# Side-chain swaps in an antibody Fv against a Shouchella protein

The target is a glyoxalase/fosfomycin resistance/dioxygenase domain-containing protein from Shouchella.

Target sequence: MTMQIIPVFKVTNLAKSKEFYTKRLGFAANDIAADCVAIQKKDAIFHLMERPGSQNAHCRLFVEDIGEFFTERETSLEEWKTLGKLWLSANGQLILAIKDTDGNTIELIEGNQQQLD

Starting Fv, numbered sequentially along each chain: VH: EVQLVESGGGLVQPKGSLKLSCAASGFNFSFRSMNWVRQAPGKGLEWVARIHFILIGGVTYYADSVKDRFTISRDDSQSMLYLQMNNLKTEDTAMYYCVRSNFDYWGQGTSVTVSS VL: DIQMTQSPASLSASVGETVTITCRASGNINGNVAWFQQKQGKSPQLLVYNANNLADGVPSRFSGSGSGTQYSLKINSLQPEDFGSYYCQHRLFIPSTFGGGTKLEIK

Folding the sequences together gives this model.
């Protein structure tokens, strides 16, 4: 028996957010309701739900390599600079924090989820 | 298709210098961190150095065994990775592999022999 | 630094057998482990990453498992092409160190 978690990001303009996640970040998208779009990349699934007001949701997405995350896209250096903030953790893991147009954050982290010790 | 092709290996005397090159193709080299890994004859794998991609400032890391003697560098405009090896020792004798950040692709290796 | 202790150093098995290779980390690496296969005269090839994920193109007879400090690579129904050397690697920190290797020989 398995359990599944699907984060829900509230967005003010579903069409614009769908474009951001599909075209800038390379997610696949399925419309599942008039006010809700499922986005997916490999086994990571999120829902974008159209609602008034901004929410600052924050999710961490662990990837093997941040550059691999964008391999299906030709990303210029200039586009990279607009995606978000990039730094190294104390243990040398690359972290890229990406904000969508509503302030929701996906934090891409190289490696597995876990305690550092 | 991802390809990593090393060159520049050879025979060199102790305390000598050698510069290895790795030509990368088939992927966006500028957005990938890169590594050198070596393997002495009949021995296991040893990570040597890593360089992050340029957006993080090209931060470099080295194994203690090569620190202050080896310098990893990259030229993103030409999709080239380099390893400058100075003050070489006989224990540096190995096959040197160019390796992509998640260790998913390895070059064929270039052989370095440090011998009197 | 985290050291990876791999066992056994060598292993002989027949085609069709199931073998297990183990790797012990000197500290908790929380699944940040990869496994590589190296055939004689060839470069290493990635088999498993993040403890239990198969790399693209790797046969399902390979599997990885473990948590904390102890990890294993299992090869079910050994095939002639599986002989060679196997290495574990941690990826929690830089430096990302390798285990000492296991030479798998076919009887």

Every structure and outcome here comes from computation, not from measurement.

## Tyrosine in place of heavy Arg50, histidine in place of heavy Asn102

With both swaps, the variant is predicted to bind worse than the starting design, which remains the baseline. Heavy Asn102 lies against target Glu64 and Asp65 and hydrogen-bonds to Glu68, while heavy Arg50 grazes target Glu110. The variant cannot be placed reliably. A poorer match to this acidic patch is plausible, but either swap could be responsible.

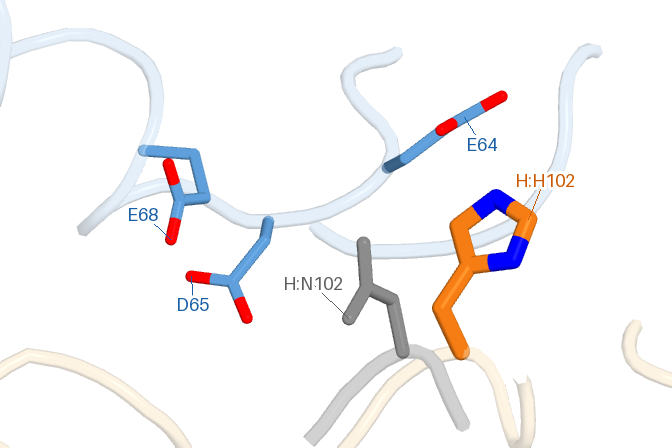
Histidine (orange) in place of heavy Asn102 (gray), with target Glu64, Asp65 and Glu68 (blue). Throughout, dashed lines are the polar contacts of just the one model drawn; the discussion ignores those that don't recur across predictions.

## Tyrosine in place of heavy Phe31

Predicted binding is reduced with tyrosine here. Heavy Phe31 rests against target Thr75 and Trp80. Tyrosine adds only a hydroxyl, so the site may lack room or a partner for that group, though the variant's structure is too uncertain to tell.

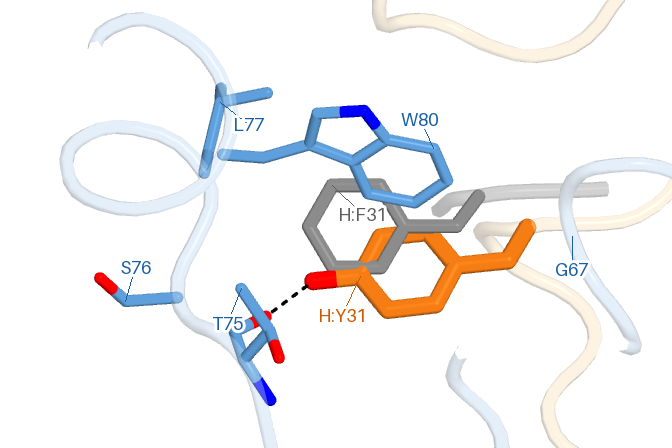
Tyrosine in place of heavy Phe31, near target Thr75, Leu77 and Trp80.

## Isoleucine in place of heavy Val59, leucine in place of light Ile94

This pair comes out behind in the prediction. Heavy Val59 sits against target Leu88, and light Ile94 only brushes target Asn91 and Gly92. Both swaps preserve hydrophobicity, which suggests a problem of shape, but there is no dependable model of the complex to locate it.

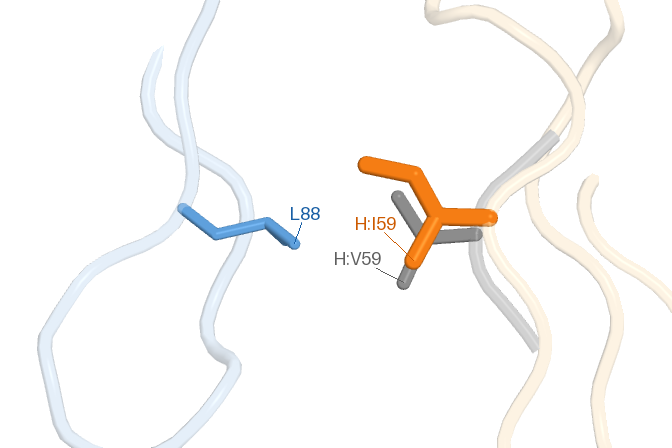
Isoleucine in place of heavy Val59, overlaid on the earlier design's pose beside target Leu88.

## Lysine in place of light Asn30

Lysine leaves predicted binding unchanged and is not kept. Light Asn30 leans on target Gln114, whereas the lysine forms a backbone-to-backbone hydrogen bond with it. Such a bond makes no use of the new positive charge.

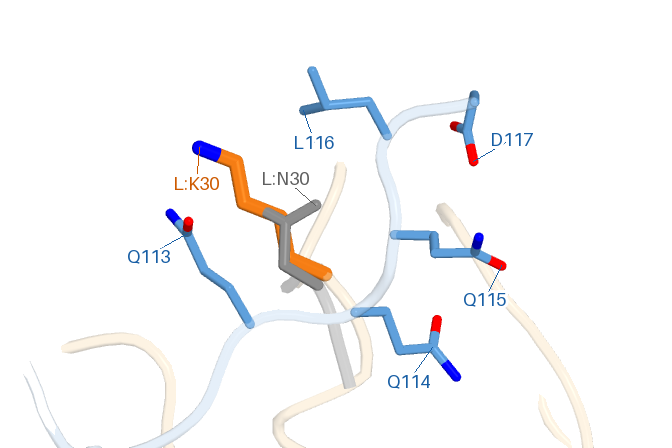
Lysine in place of light Asn30, beside target Gln113 through Asp117.

## Methionine in place of light Phe93

The methionine variant is predicted to bind about as well as the baseline, so phenylalanine stays. Either side chain meets target Asn91, suggesting that this contact does not need a ring. Elsewhere, heavy His52 loses contact with target Leu94.

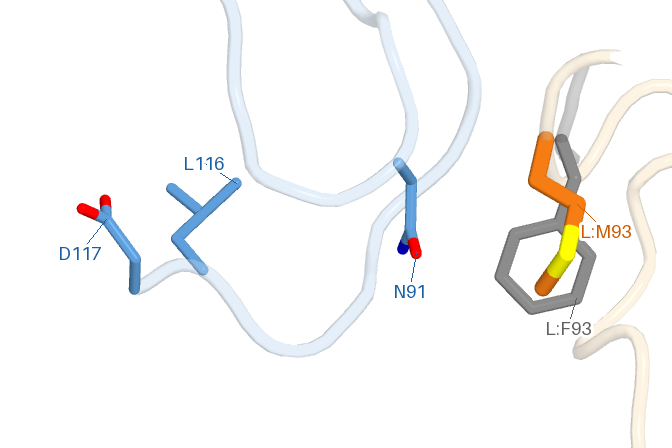
Methionine in place of light Phe93, with target Asn91, Leu116 and Asp117.

## Tyrosine in place of heavy His52

Predicted binding is improved, and this tyrosine enters the baseline. Heavy His52 contacts target Leu88 and Leu94. Tyrosine keeps the Leu88 contact and hydrogen-bonds to the backbone of target Gly92. It probably suits the site because its ring covers a nonpolar surface while its hydroxyl can reach a polar backbone group.

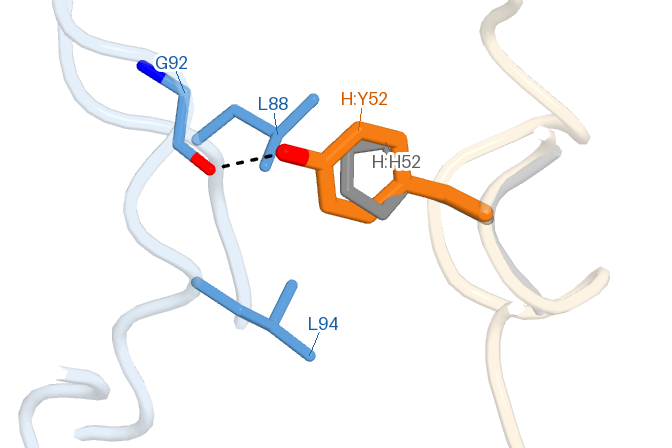
Tyrosine in place of heavy His52, with target Leu88, Gly92 and Leu94.

## Threonine in place of heavy Ser101

Threonine comes out level in the prediction and is set aside. Like serine, it hydrogen-bonds to target Asp65. With its extra methyl group it also nestles against that residue, to no evident benefit.

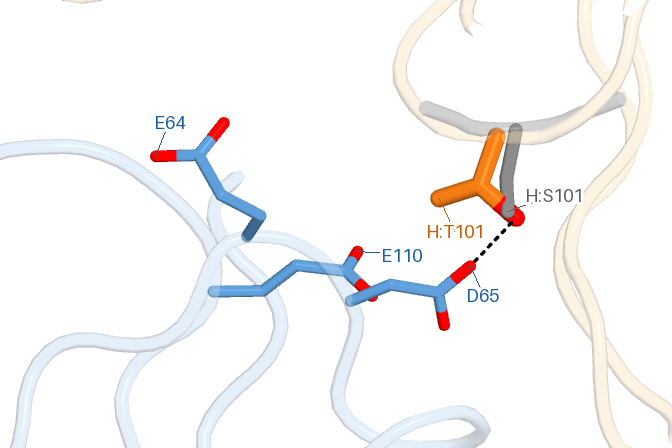
Threonine in place of heavy Ser101, with target Glu64, Asp65 and Glu110.

## Tyrosine in place of light Asn50, leucine in place of light Asn52

Together these swaps leave predicted binding unchanged, and the baseline stands. Light Asn50 touches target Asn112. Tyrosine spreads across target Glu64, Gly111 and Asn112 and hydrogen-bonds to the Gly111 backbone, while light Tyr49 gains a hydrogen bond to target Glu64. Light position 52 makes no lasting contact either way. The cost of stripping water from polar groups may offset the added contacts.

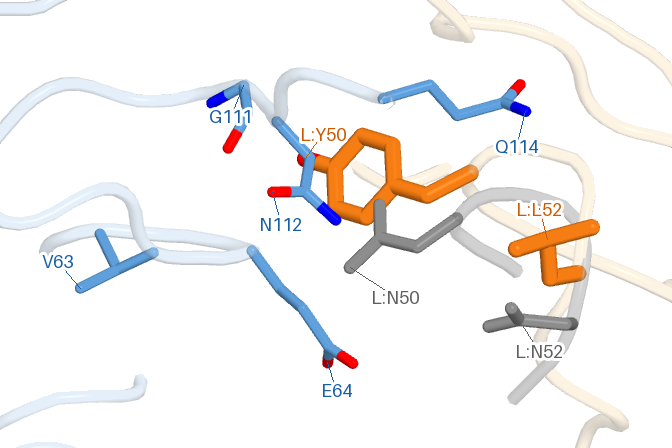
Tyrosine and leucine in place of light Asn50 and Asn52, with target Glu64, Gly111 and Asn112.

## Threonine in place of heavy Arg50

This single swap is predicted to bind far worse. Heavy Arg50 only skims target Glu110, and the variant has no reliable placement, so contacts do not explain so large a loss. Arginine may complement the target's negative charge or support the neighbouring binder loops. Either role would also fit the earlier loss with tyrosine here.

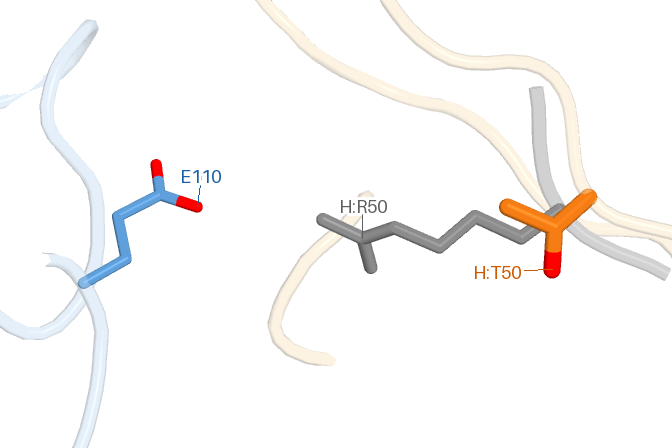
Threonine in place of heavy Arg50, near target Glu110.

## Lysine in place of light Asn30, alanine in place of light Asn32

The combination comes out ahead in the prediction and becomes the baseline. Light Asn30, by now only loosely touching the target, gives way to a lysine that contacts target Gln114, forms a salt bridge with Asp117 and hydrogen-bonds through its backbone to Asn112. Light Ala32 trades asparagine's packing and hydrogen bond at target Asn112 for contact with Gln115. Heavy Arg32 also gains a salt bridge to target Glu68.

Lysine alone makes no difference on the starting design, so the gain may need the smaller alanine, perhaps to let the loop settle differently.

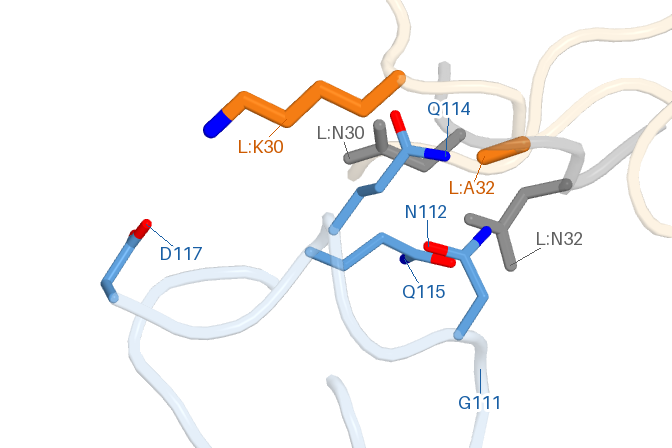
Lysine and alanine in place of light Asn30 and Asn32, with target Asn112, Gln114, Gln115 and Asp117.

## Isoleucine in place of heavy Ser30

Predicted binding holds steady with isoleucine, which is not carried forward. Serine has no consistent contact in this baseline, whereas isoleucine reaches target Leu77, and heavy Phe53 picks up target Trp80. The contacts do not explain why this extra nonpolar packing brings no gain.

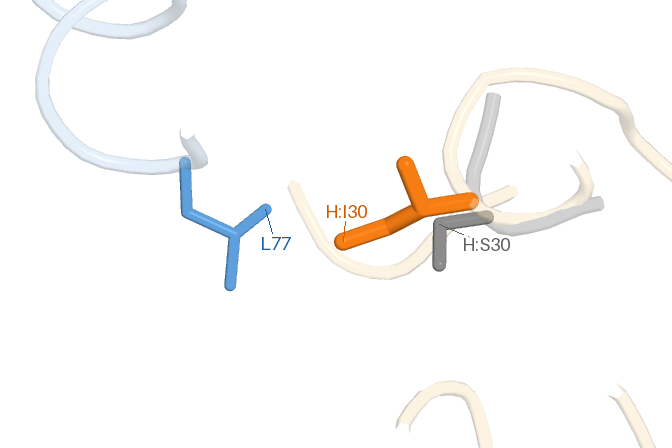
Isoleucine in place of heavy Ser30, beside target Leu77.

## Phenylalanine in place of heavy Arg32, isoleucine in place of heavy Phe53

This variant is predicted to bind far better, and both swaps join the baseline. Heavy Phe32 gives up arginine's salt bridges to target Asp65 and Glu68 but still lies across Asp65, Gly67 and Glu68. Heavy Ile53 touches target Trp80 and Leu94, where phenylalanine touches Leu86 and Leu94. Nearby, heavy Phe31 gains target Gly67, Phe70 and Ser76, while heavy Tyr52 loses target Leu94.

Glycine leaves backbone exposed for a flat ring to cover, and the pair may let heavy Phe31 seat more closely. Neither swap can be credited alone.

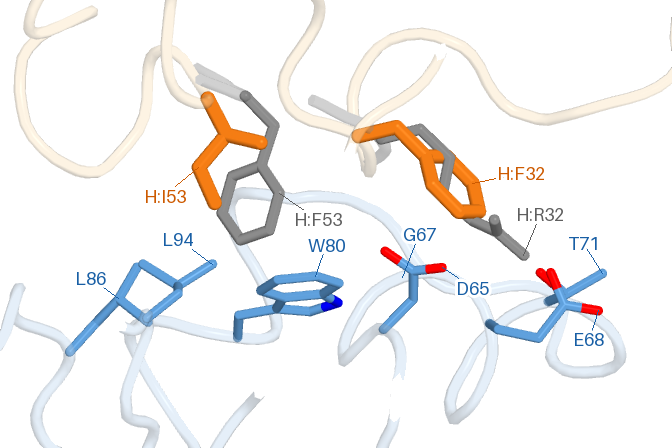
Phenylalanine and isoleucine in place of heavy Arg32 and Phe53, with target Asp65, Gly67, Glu68, Trp80 and Leu94.

## Proline in place of heavy Tyr52, leucine in place of light Asn50

Predicted binding is sharply reduced by this pair. Proline keeps contact with target Leu88 but loses tyrosine's packing and hydrogen bond at Gly92. Light Asn50 now hydrogen-bonds to target Glu64 and Asn112, whereas leucine merely rests on Asn112. Heavy Leu55 also loses target Trp80, although light Lys30 and Leu92 gain contacts with target Asn112 and Gln115 respectively. Lost hydrogen bonds at either swapped position may matter, as may proline's constraint on the backbone.

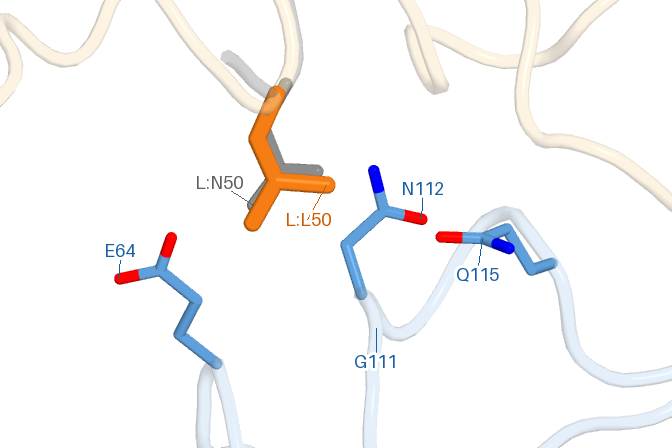
Leucine in place of light Asn50, with target Glu64, Gly111 and Asn112.

## Alanine in place of heavy Ile53, tryptophan in place of light Tyr49

These swaps come out far behind in the prediction. Alanine loses isoleucine's contacts with target Trp80 and Leu94, while tryptophan, in the light framework, meets target Glu64 as tyrosine does. Contacts also vanish between heavy Phe31 and target Gly67, heavy Tyr52 and target Gly92, and light Phe93 and target Asn91. A hydrophobic gap, a bulkier ring, or both may be loosening the interface.

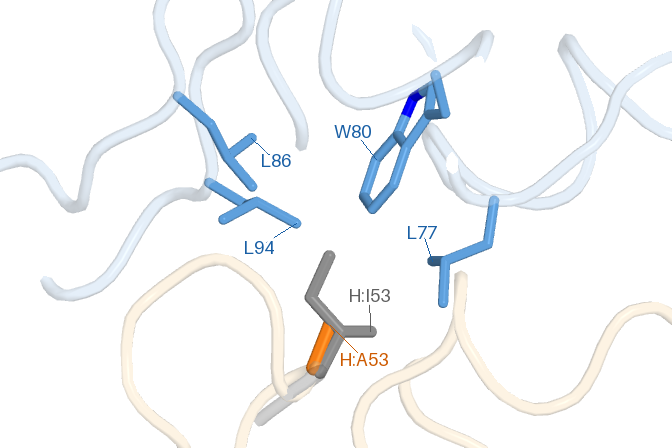
Alanine in place of heavy Ile53, with target Leu77, Trp80, Leu86 and Leu94.

## Threonine in place of heavy Phe32, histidine in place of heavy Arg100

The resulting variant is predicted to bind much worse. Where phenylalanine covers target Asp65, Gly67 and Glu68, threonine scarcely reaches Asp65. Histidine, shorter than arginine and mostly uncharged, loses the salt bridge to target Glu68. Both swaps withdraw from the same patch, so their effects cannot be separated.

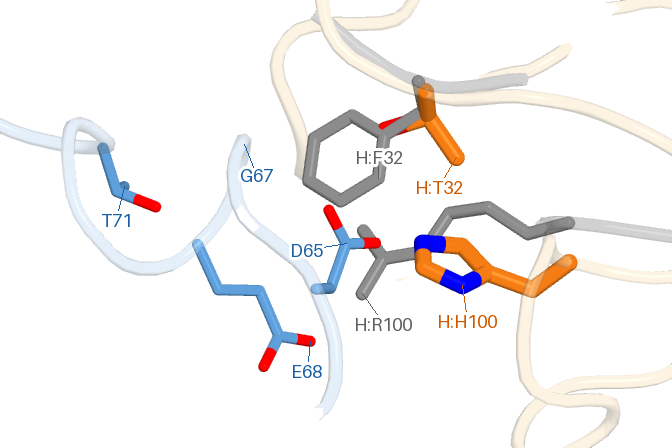
Threonine and histidine in place of heavy Phe32 and Arg100, with target Asp65, Gly67 and Glu68.

## Alanine in place of heavy Ser33, asparagine in place of heavy Ser101

With these swaps predicted binding is improved, and both are kept. Heavy Asn101 retains serine's hydrogen bond to target Asp65, packs against it, and also hydrogen-bonds to Glu110. Heavy position 33 has no stable target contact before or after. Heavy Arg100 gains packing against target Glu68, while heavy Ile53 loses target Leu94 and heavy Leu55 loses target Trp80. An amide bridging the acidic residues is a plausible explanation, though alanine could contribute indirectly.

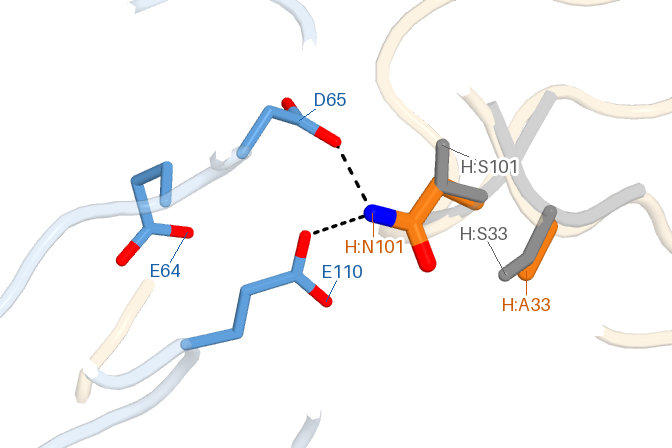
Asparagine and alanine in place of heavy Ser101 and Ser33, with target Glu64, Asp65 and Glu110.

## Tryptophan in place of light Phe93

Tryptophan comes out about even in the prediction and is not adopted. Its larger ring makes only glancing contact with target Asn91, against which phenylalanine rests. Heavy Arg100 loses its packing against target Glu68, and light Asn50 its hydrogen bond to target Asn112, without evident cost.

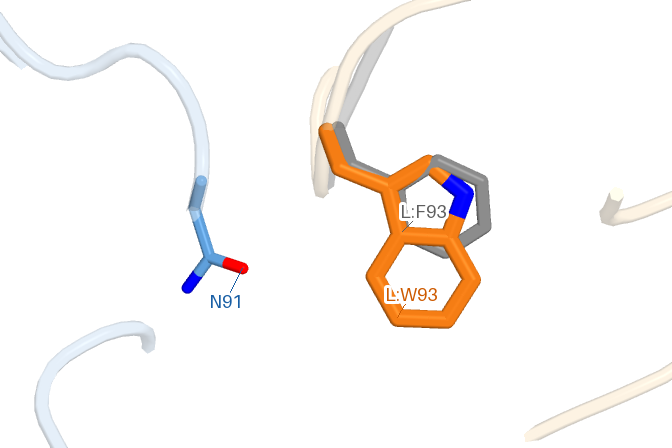
Tryptophan in place of light Phe93, beside target Asn91.

## The final design and what this target wants

The best design carries heavy Phe32, Ala33, Tyr52, Ile53 and Asn101 with light Lys30 and Ala32. It is predicted to bind far better than the start, and its interface is modelled with confidence.

Final sequence: VH: EVQLVESGGGLVQPKGSLKLSCAASGFNFSFFAMNWVRQAPGKGLEWVARIYIILIGGVTYYADSVKDRFTISRDDSQSMLYLQMNNLKTEDTAMYYCVRNNFDYWGQGTSVTVSS VL: DIQMTQSPASLSASVGETVTITCRASGNIKGAVAWFQQKQGKSPQLLVYNANNLADGVPSRFSGSGSGTQYSLKINSLQPEDFGSYYCQHRLFIPSTFGGGTKLEIK

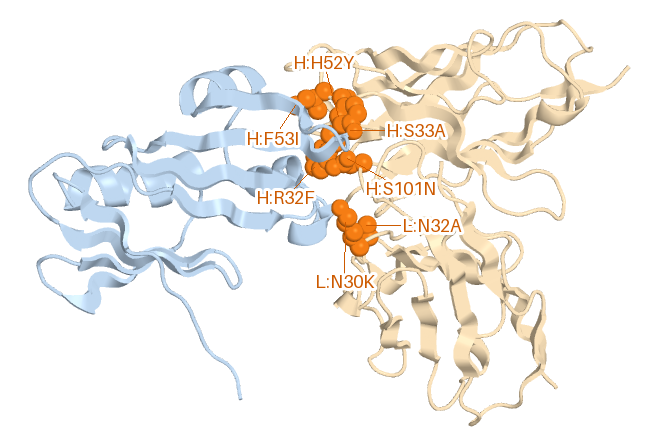
The final complex, with the target pale blue, the binder pale orange and the changed side chains as orange spheres.

The predictions favor nonpolar heavy-chain residues over the target's hydrophobic surface. Heavy Phe31 meets target Phe70, Leu77 and Trp80, and heavy Ile53 meets target Trp80. Heavy Leu55, Ile56 and Val59 cover target Leu77, Leu86, Leu88 and Leu94 between them. At heavy 52, the preference is for a ring that also hydrogen-bonds to the backbone of target Gly92.

Around target Glu64, Asp65, Glu68 and Glu110, the predictions favor a mixture: a ring at heavy 32, arginine at heavy 50 and 100, and amides at heavy 101 and 102. On the light chain they favor Lys30 paired with a small Ala32, against target Gln114 and Gln115. Light 93 tolerates phenylalanine, methionine or tryptophan.

The clearest swaps to avoid, each tested alone, are tyrosine at heavy 31 and threonine at heavy 50. Paired swaps warn less directly against proline at heavy 52, small residues at heavy 32 or 53, and histidine at heavy 100 or 102. Their partner swaps remain suspect too, as does the conservative pair at heavy 59 and light 94. Extra contacts alone, as with isoleucine at heavy 30, need not improve predicted binding.